# Editing a minibinder against a sulfur carrier protein

A phenylalanine sits on a strand near the end of our target, its aromatic ring part of a site that also includes acidic residues and a nonpolar tail. The target is a molybdopterin synthase sulfur carrier subunit from Planctomycetota, and the binder is a 70-residue, three-helix miniprotein. All structures and binding effects here are computed, not measured.

Target sequence: MNCNRLSYNLSSGIRFTSRYQSAELPMAITIEVPSVLQAQCDGVDEIQLNASTVGDALHQLKSQSPDLYAAVCNEHGHLLTHINLFVNSSMLPKAAVNQHPLTDGDVITLFQIIAGG

Starting binder: MNELVLRMEKINEELFKELAKNGKVSPEEKSDYLERMKKLYEEAEKKGDKKAIRMYKIMHELYEEYIKNQ

Binder helix 1 lies by target S35 and I114, while helix 3 runs from target E32 across F86 and F111 to N84. Each mutant is compared with the parent sequence, meaning the best binder so far.

## L6V and Y66A

Problem: Evaluate the effect of L6V and Y66A on affinity.

Solution: Predicted affinity decreases. Binder Y66, on helix 3, hydrogen-bonds to target N84 and rests against I113, and alanine reaches neither. On helix 1, L6V gives up only a faint touch on target S35. Binder E61 also loses its hydrogen bond to the target M91 backbone. The missing tyrosine is a plausible cause, though the edits are not separated. Both are dropped.

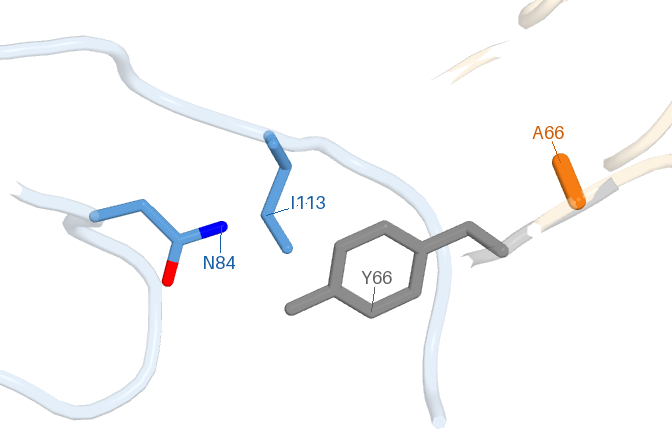
Y66A beside target N84 and I113, with the old side chain gray, the new one orange and target residues blue. These views use one predicted model apiece and draw its polar contacts as dashes; the discussion ignores those that don't recur across predictions.

## L6E, I58V and E65H

Problem: Following L6E, I58V and E65H, how does the mutant compare with the parent sequence?

Solution: It is predicted to bind better. On helix 3, valine at 58 keeps isoleucine's contacts with target F86, S89 and T109 using less bulk. H65 lays its ring against target M91, where glutamate had no lasting partner, and E6 stays clear of the target. Binder R54 adds a backbone hydrogen bond to target S89. No single edit can take the credit, and all three carry forward.

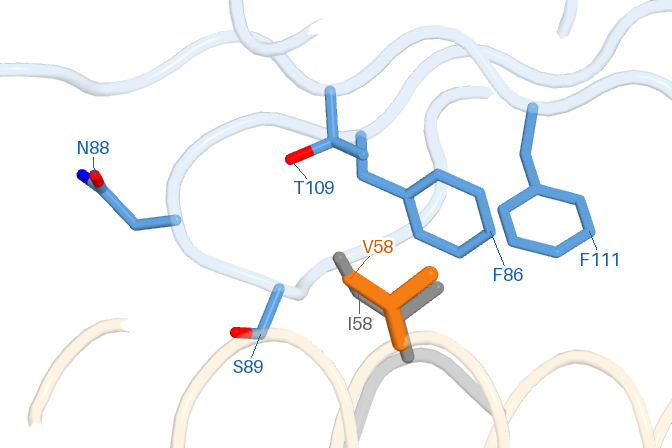
I58V among target F86, S89, T109 and F111.

## K51Q and V58L

Problem: Do K51Q and V58L make the association less stable?

Solution: Yes, the modelled association becomes much less stable. Binder K51, on helix 3, forms salt bridges with target D45 and E46, whereas neutral glutamine only grazes E32. Leucine at 58 trades target S89 for F111, and binder R54 loses its bond to S89. Lost charge, altered shape or both could be responsible. Neither edit stays.

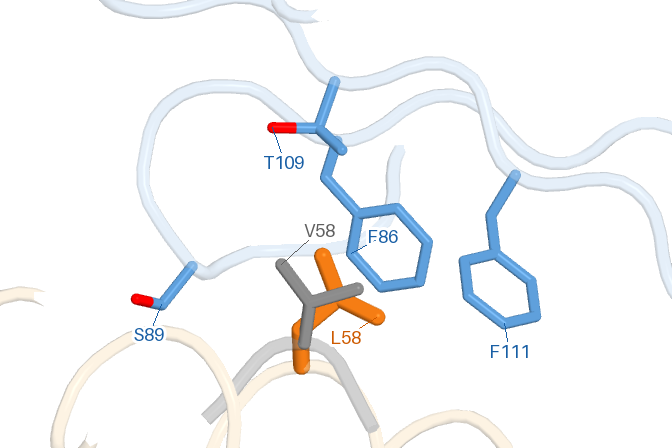
V58L with target F86, S89, T109 and F111.

## N12T and K51R

Problem: Is the N12T, K51R mutant a stronger binder?

Solution: Yes, it is predicted to be stronger. Arginine at 51 gives up target E46, but keeps the D45 salt bridge and adds hydrogen bonds to the backbones of V33 and D45. Its broad guanidinium group can serve several oxygens at once. On helix 1, T12 meets target F111 just as asparagine did. That makes arginine the likelier contributor, although it is not isolated. Both join the parent sequence.

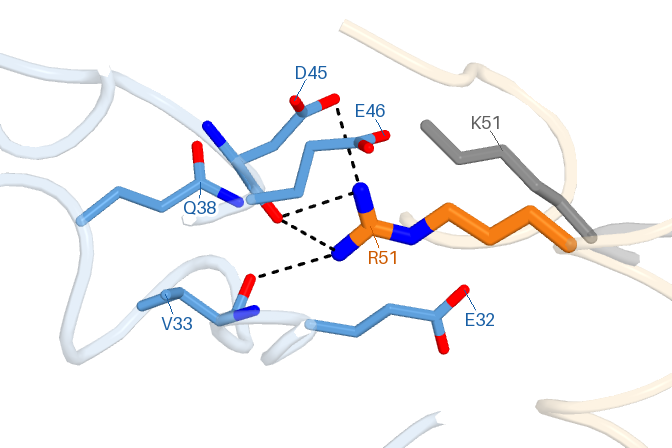
K51R near target E32, V33, D45 and E46.

## F16L

Problem: What's the binding outcome of F16L?

Solution: No meaningful shift is predicted. Binder F16, on helix 1, leans on I113 and I114 in the target's tail, while leucine only brushes F111 and I114. Binder T12 also slips off target F111. These nonpolar contacts apparently matter little, and the parent sequence keeps F16.

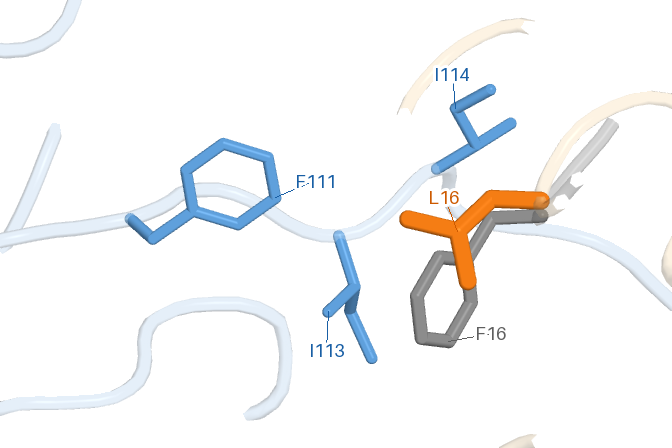
F16L beside target F111, I113 and I114.

## R54L

Problem: Does R54L reduce affinity for the target?

Solution: Yes, predicted affinity falls sharply. Binder R54, on helix 3, lies along target V107 and forms a salt bridge with E32. Leucine touches target N88, S89 and V107 but has no charge to offer E32. Nonpolar contact seems a poor substitute for arginine's long reach and charged tip, so R54 stays.

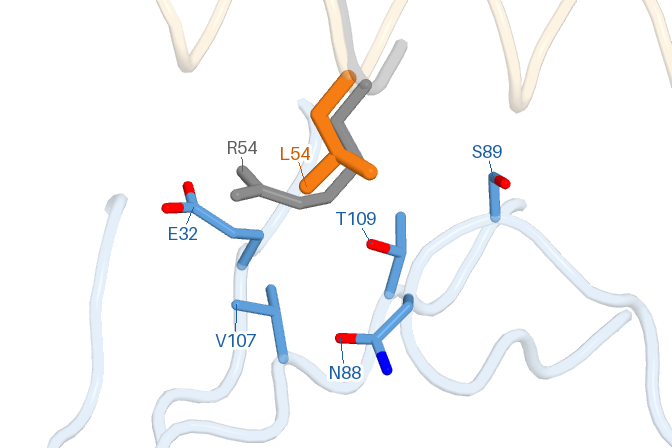
R54L among target E32, N88, S89 and V107.

## Y66L

Problem: Evaluate the effect of Y66L on affinity.

Solution: Computed affinity decreases. Leucine loses tyrosine's hydrogen bond and close fit with target N84, and only skims I113. New contacts elsewhere, including binder A20 with target A115, do not compensate. Together with the alanine mutant, this suggests that the position benefits from a large ring with a polar tip. Y66 remains.

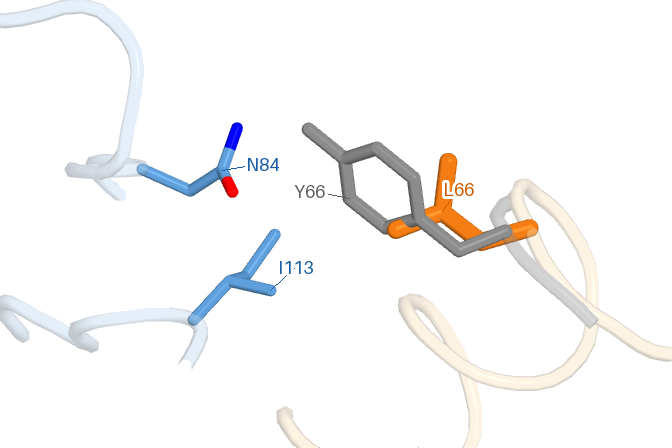
Y66L beside target N84 and I113.

## E61L

Problem: Following E61L, how does the mutant compare with the parent sequence?

Solution: It is predicted to bind far worse. Binder E61, on helix 3, hydrogen-bonds to the backbone of M91 in a target loop. Leucine cannot do that and settles against target F86, while binder Y66 loosens against target N84. The loop's backbone probably needs a polar partner more than F86 needs extra cover. The edit is discarded.

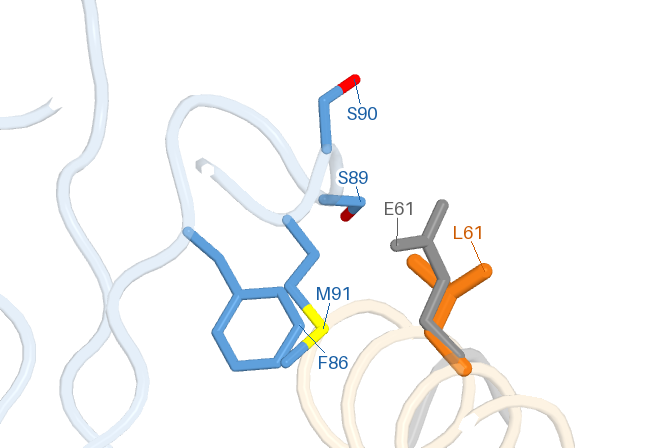
E61L near target F86, S89, S90 and M91.

## E29A and H65K

Problem: Do E29A and H65K make the association less stable?

Solution: Yes, it is expected to be less stable. Position 29, on helix 2, engages the target in neither form. Lysine at 65 still touches target M91, but neighbouring binder Y66 loses its hold on target N84, hydrogen bond included. Histidine may support that arrangement better, though an indirect effect of E29A is possible. Both edits are set aside.

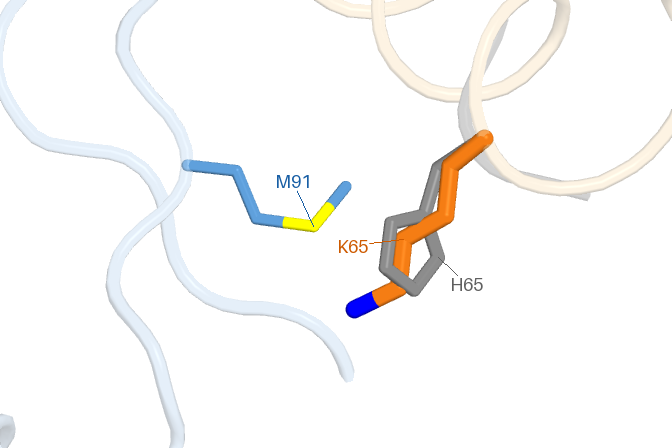
H65K against target M91.

## V58I, M59I and E61K

Problem: Is the V58I, M59I, E61K mutant a stronger binder?

Solution: No, it is predicted to be much weaker. I58 meets the same target residues as valine, and I59 keeps methionine's contact with target F111. The clearest change is at 61, where lysine loses the bond to the target M91 backbone and merely grazes S89. Lysine cannot accept a hydrogen bond as glutamate does, so this echoes E61L, although the isoleucines may also contribute. None is kept.

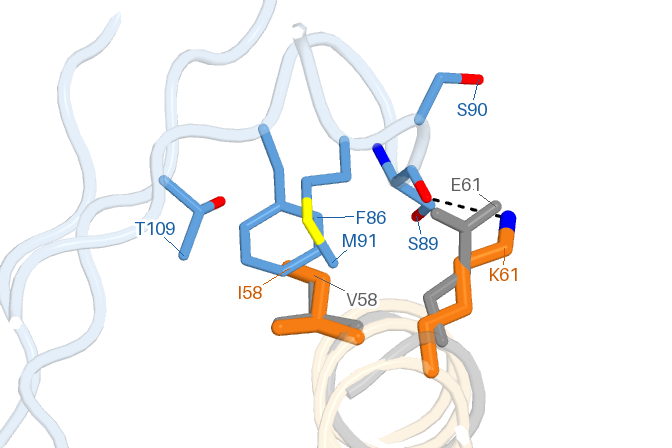
V58I and E61K with target F86, S89, M91 and T109.

## A20F, E61K and L62R

Problem: What's the binding outcome of A20F, E61K and L62R?

Solution: A large reduction is predicted, and the mutant cannot be placed reliably on the target, so its contacts are unknown. In the parent sequence, L62 on helix 3 nestles among target N84, F86, M91 and F111, and A20 on helix 1 lightly touches target I114 and G116. Arginine would bring charge into a mostly nonpolar patch, phenylalanine adds bulk, and E61K again removes the glutamate. Any could be costly, and all are dropped.

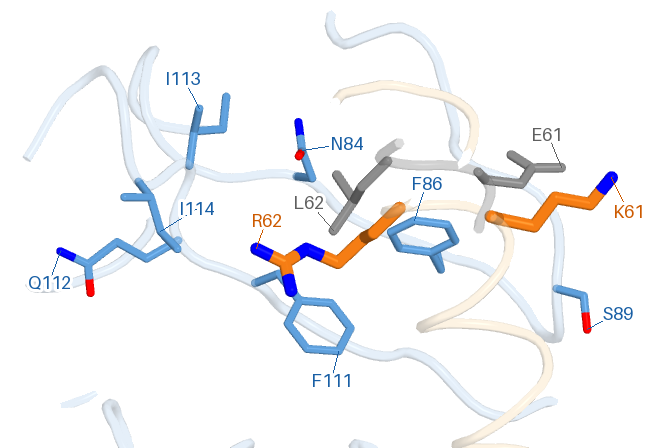
L62R and E61K near target N84, F86, S89 and F111.

## M37L

Problem: Does M37L reduce affinity for the target?

Solution: No, it raises predicted affinity. Position 37 is on helix 2, and neither side chain makes lasting contact with the target. Binder E9 newly rests against target F111, but the contacts do not really explain the gain. Leucine might steady the binder's own helices. M37L enters the parent sequence.

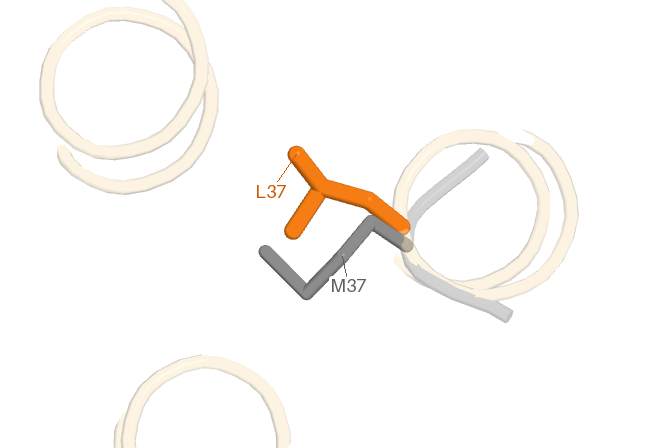
M37L, with no target residue close enough to draw.

## E13T, P27E and K38E

Problem: Evaluate the effect of E13T, P27E and K38E on affinity.

Solution: There is no discernible effect on predicted affinity. On helix 1, threonine at 13 meets target I114, where glutamate only brushed F111. Positions 27 and 38, on helix 2, stay off the interface. The added negative charge there appears tolerated in this combination, but the parent sequence is unchanged.

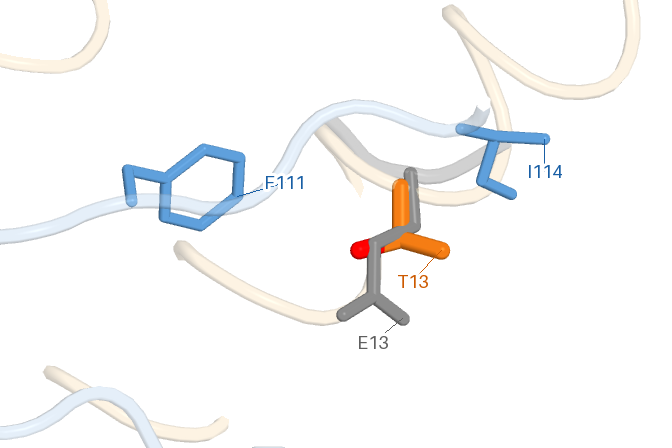
E13T beside target F111 and I114.

## I53V

Problem: Following I53V, how does the mutant compare with the parent sequence?

Solution: It is predicted to bind comparably. Although position 53 is on helix 3, neither isoleucine nor the smaller valine engages the target. Binder E61 loses a touch on target S90 at no evident cost. I53 stays.

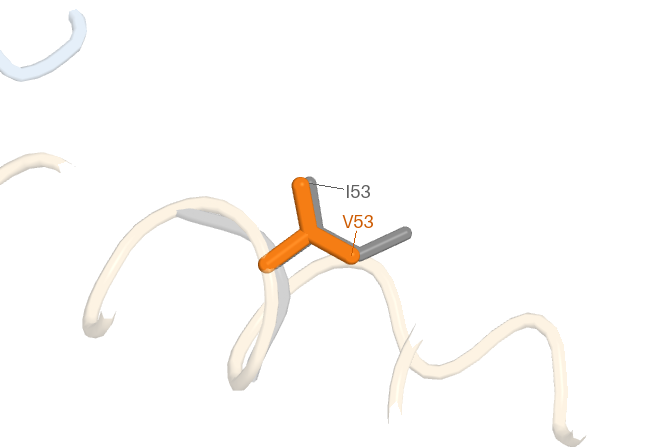
I53V, with no target residue near enough to show.

## R54K

Problem: Does R54K make the association less stable?

Solution: Yes, modelled stability drops greatly. Lysine keeps the salt bridge to target E32, the backbone hydrogen bond to S89 and the contact with V107, losing only arginine's snug fit against E32. So small a change hardly explains so large a drop. With leucine also faring badly, the inference is that arginine's shape matters as well as its charge. R54 is retained.

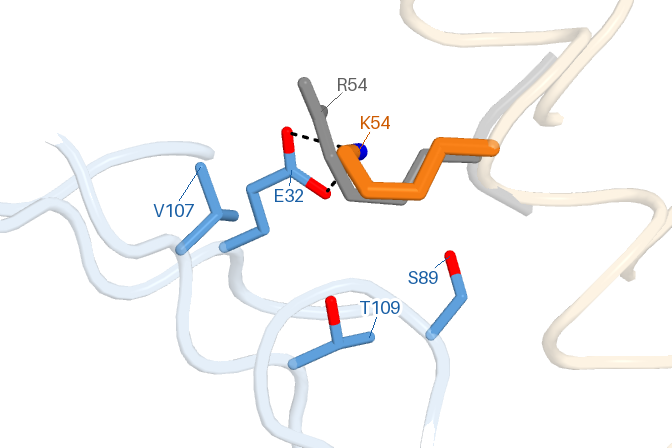
R54K with target E32, S89, V107 and T109.

## R51M

Problem: Is the R51M mutant a stronger binder?

Solution: No, it is expected to be far weaker. In this parent sequence, R51 forms salt bridges with target E32 and D45 and hydrogen-bonds to the V33 and D45 backbones. Methionine lies against target E32 and E46 but makes none of those polar links. As with the glutamine mutant, an uncharged side chain seems ill suited to this acidic corner. R51 stays.

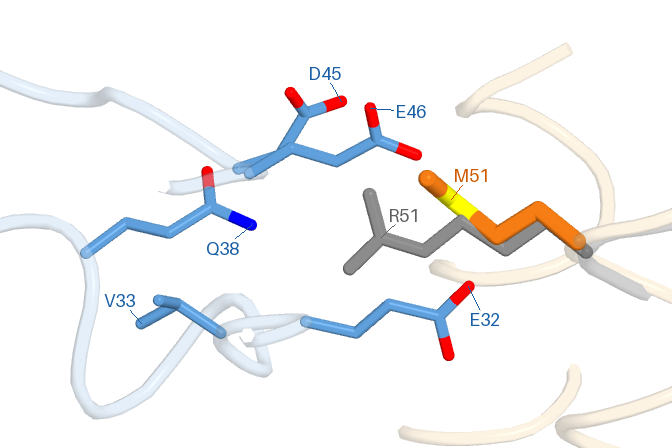
R51M near target E32, V33, D45 and E46.

## E9T and V58L

Problem: What's the binding outcome of E9T and V58L?

Solution: A steep reduction is predicted. Binder E9, on helix 1, hydrogen-bonds to both the side chain and backbone of target S35, and the shorter threonine loses those bonds. Leucine at 58 again lets go of target S89, while binder R51 loses its bond to target V33. Both V58L mutants fare poorly, but each has a second edit that removes polar contacts, so the blame is unresolved. Neither edit is adopted.

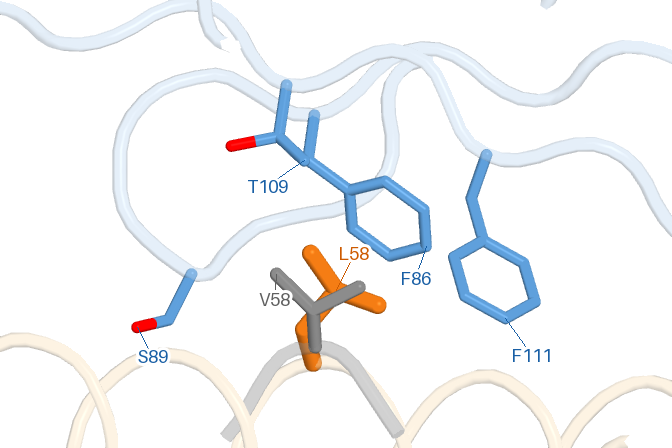
V58L among target F86, S89, T109 and F111.

## E13Y

Problem: Does E13Y reduce affinity for the target?

Solution: No, predicted affinity stays about the same. Tyrosine spreads across target V36, F111 and I114, where glutamate hardly made contact, while binder E9 comes off target F111. As with threonine here, more contact brings no clear benefit, suggesting a permissive position. E13 remains.

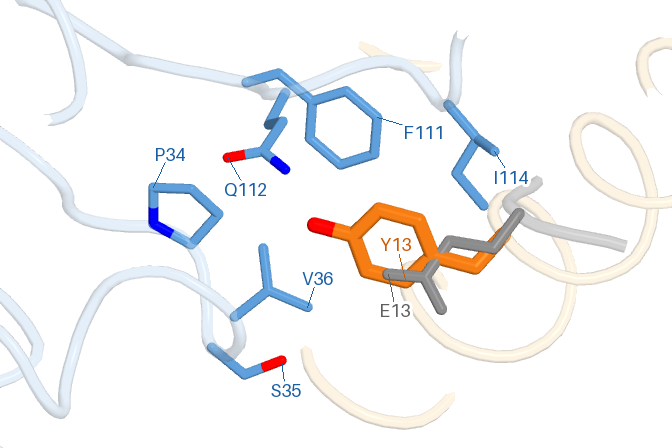
E13Y beside target V36, F111 and I114.

## The resulting design

The best design is the M37L mutant, carrying L6E, N12T, M37L, K51R, I58V and E65H. It is predicted to bind far better than the starting binder, and its interface is modelled with confidence.

Final binder: MNELVERMEKITEELFKELAKNGKVSPEEKSDYLERLKKLYEEAEKKGDKRAIRMYKVMHELYEHYIKNQ

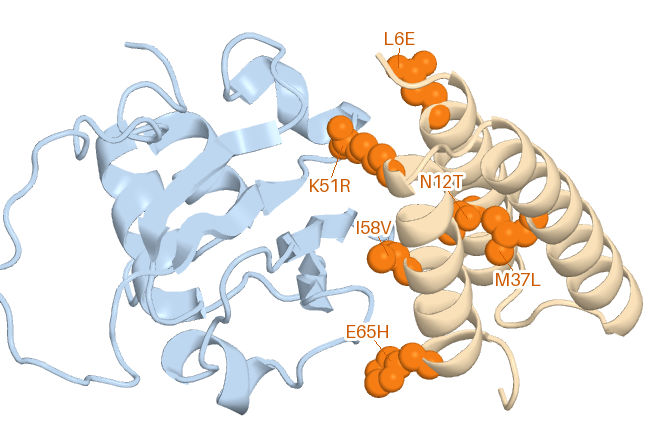
The final complex, with the target pale blue, the binder pale orange and side chains that differ from the start as orange spheres.

## What this target wants

The predictions favor a binder whose helix 3 combines polar anchors with a compact nonpolar centre. They favor arginine at 51 for target E32, D45 and the nearby backbone, and arginine at 54 for target E32, where even lysine falls well short. They also favor glutamate at 61 for the target M91 backbone and tyrosine at 66 for target N84 and I113.

Between these anchors, binder V58, M59 and L62 cover the patch around target F86, T109 and F111, with binder H65 against target M91 and binder E9 bonded to target S35. These choices rest on combined edits and are less certain. Leucine at 37 is favored without touching the target, while positions 13, 16 and 53 tolerate the substitutions tried.

The predictions argue against trading the polar anchors for nonpolar side chains and, more tentatively, against extra bulk at 58, positive charge at 61 or 62, and a shorter side chain at 9.